Student: What is the target?

Tutor: It is a protein from Clostridia containing a phBC6A51-type homeodomain, and our sequence may be just one domain of it.

Student: Here is the target: MARKRVFTEDLIAAFLEYDKISDIMRATGLSRNTVTRYRDDPQFQDILNQRRVQIIRRSVQKMQQSLTDCVNVLNRIINNDDISPQIRVNAIQIMMSQCKSWTETADLAERVEALERQSKEE

And the starting design, a 63-residue minibinder: SKEERKKLKKAAEENDKSGLDGLKEALELIKDNEELFKELAEAIKSLQEAIEEFFEAFDILFS

Here is the predicted structure of the unmutated complex.
């Protein structure tokens, strides 16, 4: 009868992946009442919120790496003498526009990090 | 706050659209270079997946 409440990774993953209770029930095999009880548990919601902020932060870090990879290919185009001068000039123009995207992604990363600190201090 | 979250989401949407359009243009420029095309296409795909992951988590967390 006494039961320690354990927030398993599979349970957390189901709530992170699905937003409908019926989908969470299907993924976990739990009853509607049990899924609703977890959803309404403040401690569980805190864990979910921390994981969601971490996922957002990781996605921004992945954006930064993917942008770097794209710029590396653009650099190889620009520095390849076998590619026509017009294509190389066009690639330079695109790279310059990507500098704005990099700056905005870095700013986004700082805002997400500040949000994560704010939620932990509360 | 709700307003800060809306501003953050809108800024991310505008940033993602501008960045992806430029990168897709670069892909057309090098379509005849099979090695560079493949490398850029894979990087763009990774970027698109990261963007999707961001908005999925963002909508759930802040909707």
């Amino acid at each position: 009868m006494a039961r320690k409440r354990v927030f398993t990774e599979d349970l957390i993953a189901a709530f992170l992946e699905y937003d409908k209770i019926s989908d969470i029930m299907r993924a976990t095999g739990l009853s509607r009442n049990t899924v609703t009880r977890y959803r309404d548990d403040p401690q569980f919601q805190d864990i979910l919120n921390q994981r969601r902020v971490q996922i957002i932060r990781r996605s921004v870090q992945k954006m930064q790496q993917s942008l770097t990879d794209c710029v590396n290919v653009l650099n190889r185009i620009i520095n390849n003498d076998d590619i026509s001068p017009q294509i190389r000039v066009n690639a330079i123009q695109i790279m310059m526009s990507q500098c704005k995207s990099w700056t905005e992604t870095a700013d986004l990363a700082e805002r997400v990090e500040a949000l994560e600190r704010q939620s932990k201090e509360e | 706050s709700k307003e800060e979250r809306k501003k953050l989401k809108k800024a991310a949407e505008e940033n993602d659209k501008s960045g992806l359009d430029g990168l897709k243009e670069a892909l057309e420029l090098i379509k005849d270079n099979e090695e560079l095309f493949k490398e850029l296409a894979e990087a763009i795909k990774s970027l698109q997946e990261a963007i999707e992951e961001f908005f999925e988590a963002f909508d759930i967390l802040f909707s």

Where do they meet?

Tutor: The binder's two helices lie against a mostly helical site, with nonpolar target residues such as I56, M63, V73, I94 and L108 among charged ones such as R52 and R76. All structures and binding outcomes here are computed, with no measurement to confirm them. Each trial changes the binder and is compared with the parent, the best design so far.

Student: The first trial is E39→G. In helix 2, E39 forms a salt bridge with target R76. What happens?

Tutor: The change is predicted to impair binding, and no reliable complex emerges. Glycine cannot pair with arginine and also tends to destabilize helices, so either could be responsible.

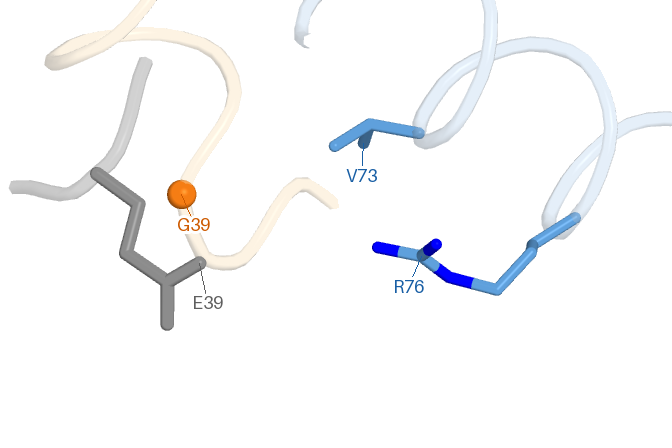
E39→G beside target V73 and R76, with the old side chain gray, the new one orange and target residues blue. Each close-up shows one of several predicted models, with close polar atoms joined by dashes; the text follows the consensus of the predictions, so the two can differ.

Student: What about N15→D with F54→Q? In helix 1, N15 hydrogen-bonds to target S101 and T105 and touches E104. In helix 2, F54 rests against target I56, V60, M63 and L108.

Tutor: Together they are expected to reduce affinity, and the binder's placement becomes uncertain. Aspartate may repel E104, while glutamine probably suits that nonpolar patch poorly. Their effects cannot be separated.

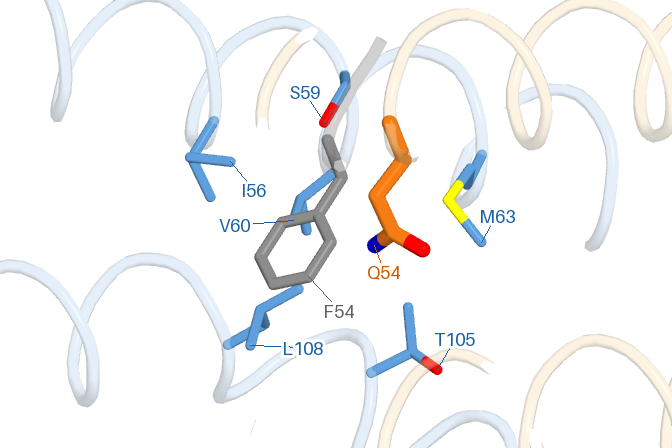
F54→Q among target I56, S59, V60, M63, T105 and L108.

Student: And F58→Y with I60→K, near the end of helix 2? F58 contacts target I56, and I60 contacts target R52.

Tutor: This pair is predicted to improve binding greatly and becomes the parent. K60 keeps the R52 contact and hydrogen-bonds to the backbone of target L16 and E17, whereas Y58 only grazes I56. Binder helix 1 gains contacts with target L108 and R111 but loses a hydrogen bond to S101. Lysine's reach and amino group offer a plausible explanation, though neither change is tested alone.

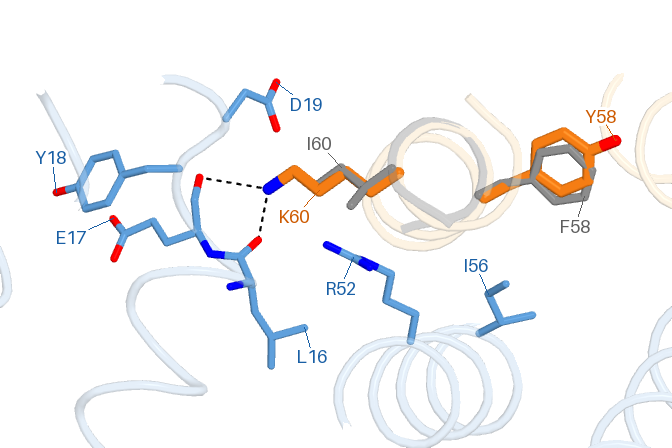
I60→K and F58→Y with target L16, E17, Y18, D19, R52 and I56.

Student: How does L36→V fare? In helix 2, L36 leans on target R76.

Tutor: It is predicted to be damaging. Valine contacts target I77 instead, and binder E35 loses its salt bridge with R76. The longer leucine may help hold that arginine in place.

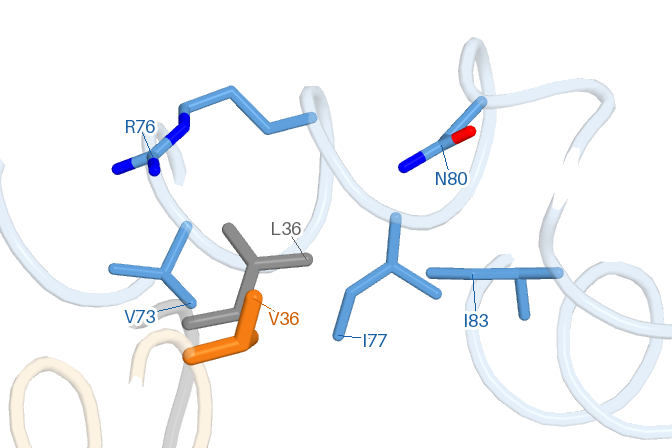
L36→V near target V73, R76, I77, N80 and I83.

Student: What does Y58→K do, given the tyrosine's light contact with target I56?

Tutor: It is expected to reduce affinity sharply, leaving no dependable binding arrangement. So faint a contact doesn't explain this. Perhaps the position needs a ring, as phenylalanine and tyrosine both provide, or accepts charge poorly.

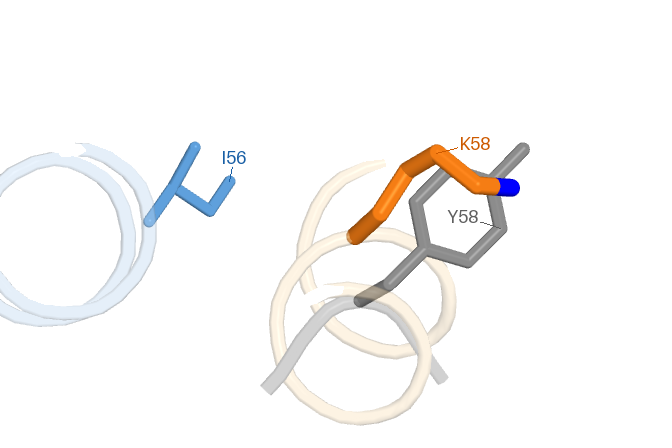
Y58→K beside target I56.

Student: Take A26→S in helix 1, where the alanine sits against target I94.

Tutor: Serine is predicted to impair binding. It only brushes target L74 and I94, and its hydroxyl is probably a poor match for these nonpolar neighbors.

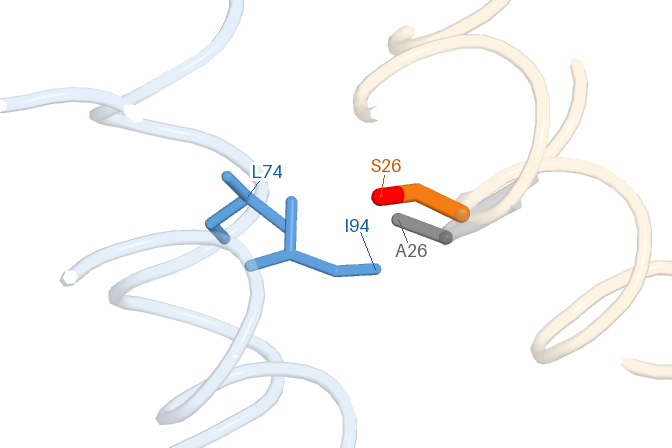
A26→S with target L74 and I94.

Student: What about I30→F with F62→V? I30, in helix 1, contacts target I77, and F62, at the end of helix 2, just reaches target L115.

Tutor: The combination is predicted to be highly damaging, with no trustworthy model of the complex. The new ring may crowd I77, or valine may be too short for L115, but we cannot tell which matters.

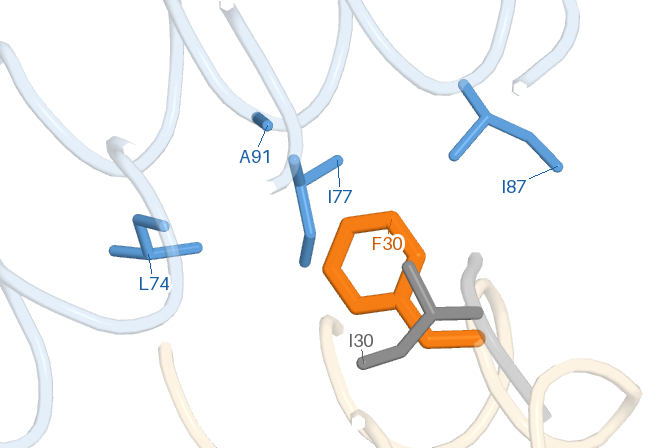
I30→F among target L74, I77, I87 and A91.

Student: And E25→Q with L36→S? E25, in helix 1, lies against target I94, and L36 against target R76.

Tutor: These are expected to reduce affinity. Q25 scarcely meets I94, and S36 skims target V73 and I77. As with valine at 36, binder E35 loses its bridge to R76. That suggests shortening L36 is the trouble, although Q25 could contribute.

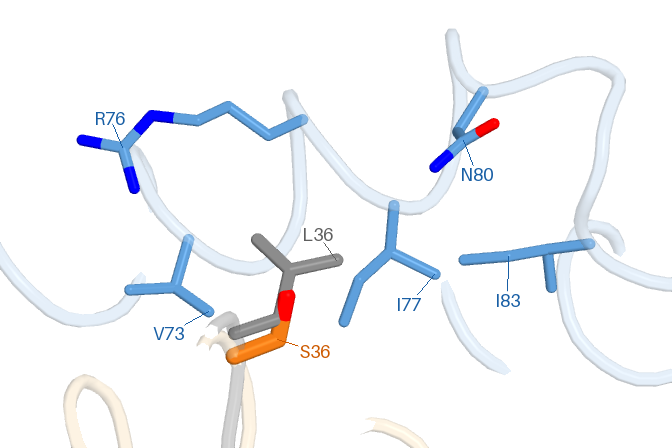
L36→S near target V73, R76, I77, N80 and I83.

Student: Suppose E25→K alone reverses the charge beside target I94?

Tutor: That is predicted to be tolerated, with no real gain, so the parent stays. Lysine makes little contact with I94, and binder K60 trades its hydrogen bond to target E17 for a salt bridge with D19. Charge at 25 seems to matter little.

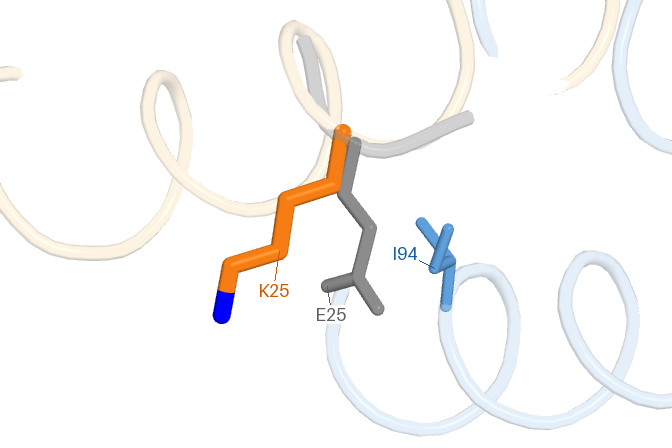
E25→K beside target I94.

Student: What happens with L23→Q? This helix 1 leucine nestles against target C70 and Q98.

Tutor: Binding is predicted to be severely impaired, and the binder has no convincing placement. Glutamine is similar in size, so the likely cost is putting a polar amide where nonpolar packing is needed.

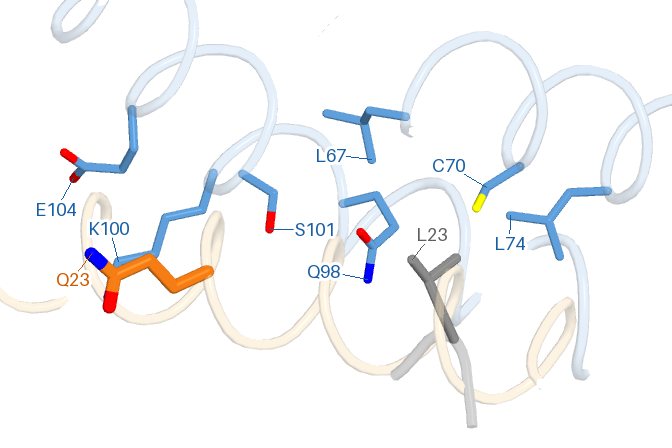
L23→Q, laid onto the parent's pose, with target L67, C70, L74, Q98, K100, S101 and E104.

Student: How about K7→R in helix 1? K7 touches target R111, bringing positive charges together.

Tutor: Affinity is expected to stay about the same, and the change is not kept. Arginine preserves both the contact and the like-charge pairing, which probably explains why.

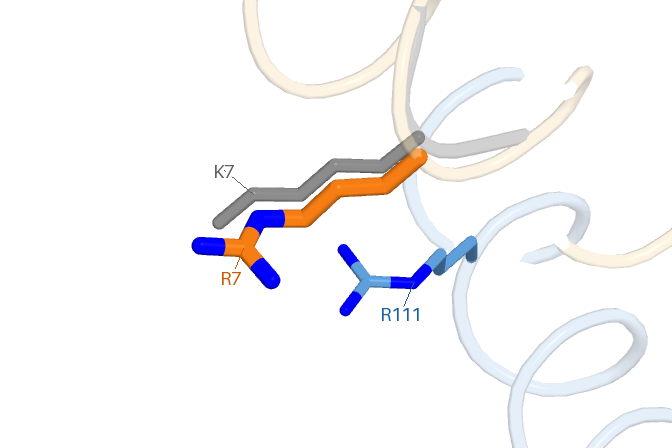
K7→R beside target R111.

Student: And E25→I with E39→N? E25 contacts target I94, while E39 pairs with target R76.

Tutor: A large reduction in affinity is expected, and the complex cannot be modelled reliably. Neutral asparagine cannot form the salt bridge. Given the glycine result at 39 and the tolerance for lysine at 25, I suspect N39, without being able to clear I25.

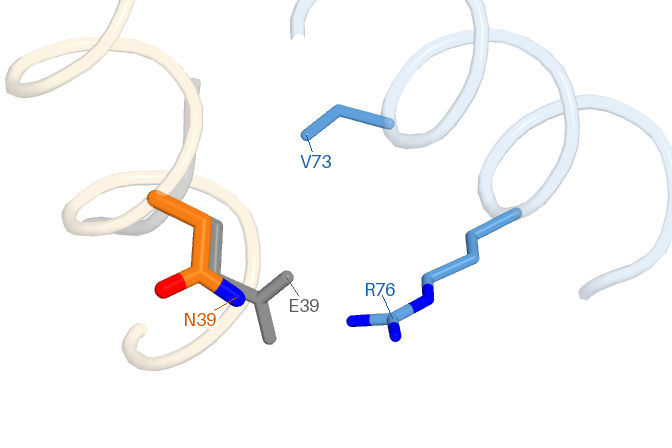
E39→N with target V73 and R76.

Student: What does A26→K do where the alanine meets target I94?

Tutor: It is predicted to be very damaging, with no credible bound arrangement. A long, charged side chain probably cannot fit there. Taken with serine, this suggests a spot for something small and nonpolar.

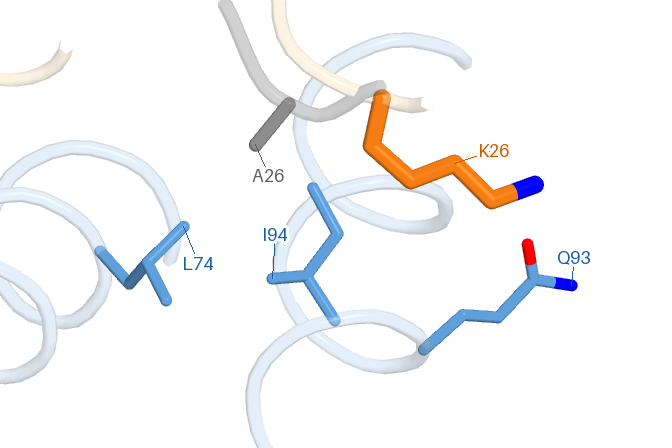
A26→K near target L74, Q93 and I94.

Student: Consider S46→Q in helix 2, where the serine hardly reaches target S66.

Tutor: The prediction is that it is tolerated, leaving the parent in place. Glutamine makes equally slight contact with S66, so the position probably lies at the rim of the interface.

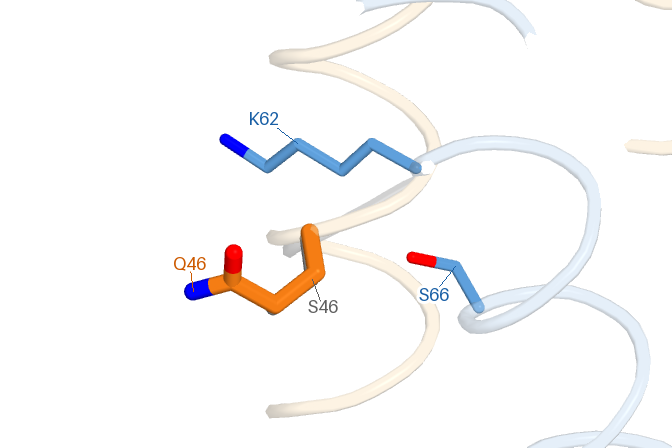
S46→Q with target K62 and S66.

Student: And its neighbor, L47→Y? The leucine rests on target M63 and S66.

Tutor: Tyrosine is predicted to be advantageous and is carried forward. It keeps those contacts and reaches target L67. Leucine also reaches L67 in some variants with no predicted gain, so the benefit may come from the larger ring filling the space more fully.

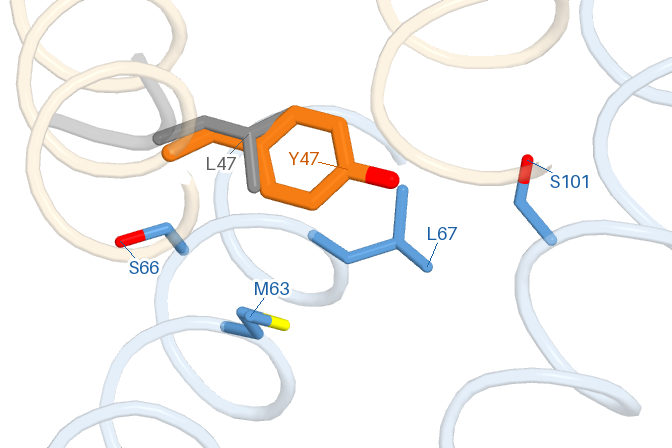
L47→Y among target M63, S66, L67 and S101.

Student: What about D16→L in helix 1? The aspartate has no consistent contact with the target.

Tutor: This is expected to enhance affinity substantially, and it joins the parent. Leucine settles against target S101 and E104. Binder E4 and L8 now reach target L115, A12 meets E104, and K7 leaves R111. Removing a negative charge near E104 while adding nonpolar surface probably lets the helix seat better.

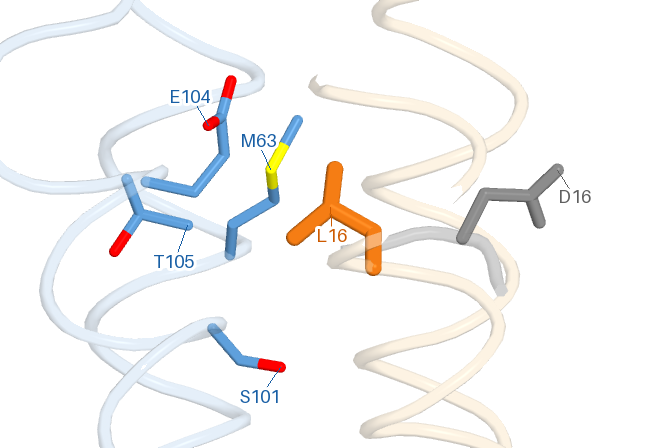
D16→L with target M63, S101, E104 and T105.

Student: How do E25→T and L40→I fare? E25 now only grazes target I94, and L40, in helix 2, contacts target C70 and V73.

Tutor: They are predicted to be tolerated without improving binding, so neither is kept. T25 lies against I94, and I40 retains leucine's partners. Binder R5 gains a hydrogen bond to target S119, while binder G19 loses one to Q98. Similar nonpolar bulk at 40 and offsetting shifts elsewhere may explain the result.

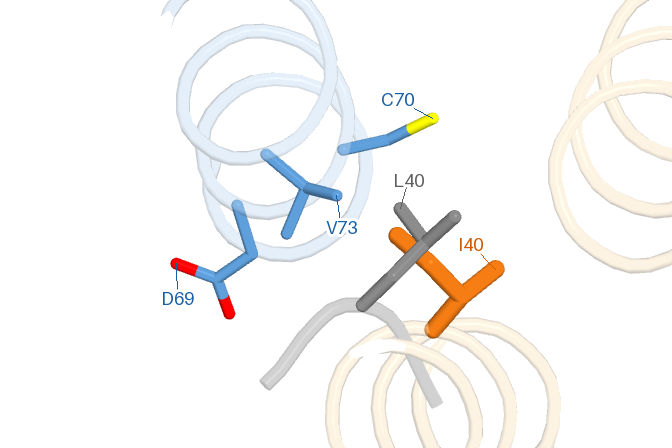
L40→I beside target D69, C70 and V73.

Student: Which design is best overall?

Tutor: The one carrying D16→L, L47→Y, F58→Y and I60→K. It is predicted to bind far better than the start, with a confidently modelled interface.

Its sequence is: SKEERKKLKKAAEENLKSGLDGLKEALELIKDNEELFKELAEAIKSYQEAIEEFFEAYDKLFS

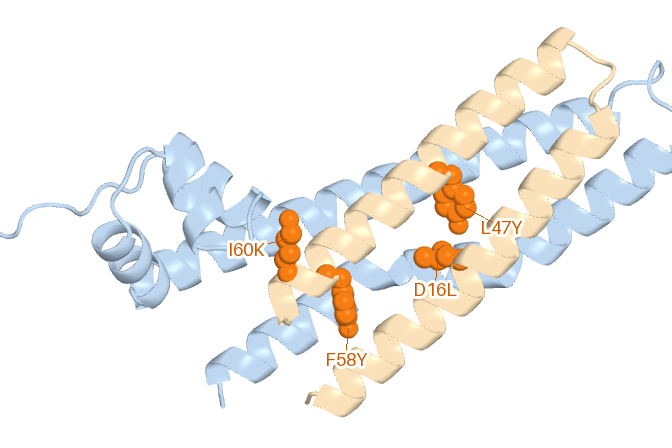
The whole final complex, with the target pale blue, the binder pale orange and side chains that differ from the start as orange spheres.

Student: So what does this target want from a binder?

Tutor: The predictions favor nonpolar packing along both helices. In helix 1, that means leucine at 16 against target S101 and E104, leucine at 23 against C70 and Q98, and a small alanine at 26 against I94. In helix 2, they favor leucine at 36 by target R76, tyrosine at 47 over M63 and L67, and an aromatic ring at 58, which in the final design meets V112. Binder N15, I30, F54 and F62 also line the interface, but the evidence for keeping them comes from paired changes.

Charge is favored where it has a partner: glutamate at 39, alongside E35, for target R76, and probably lysine at 60 for the backbone of target L16. Binder positions 7, 25, 40 and 46 look more forgiving. The predictions argue against polar side chains at 23 and 26, shortening 36, losing the acid at 39, lysine at 58, and aspartate at 16 near the target's E104.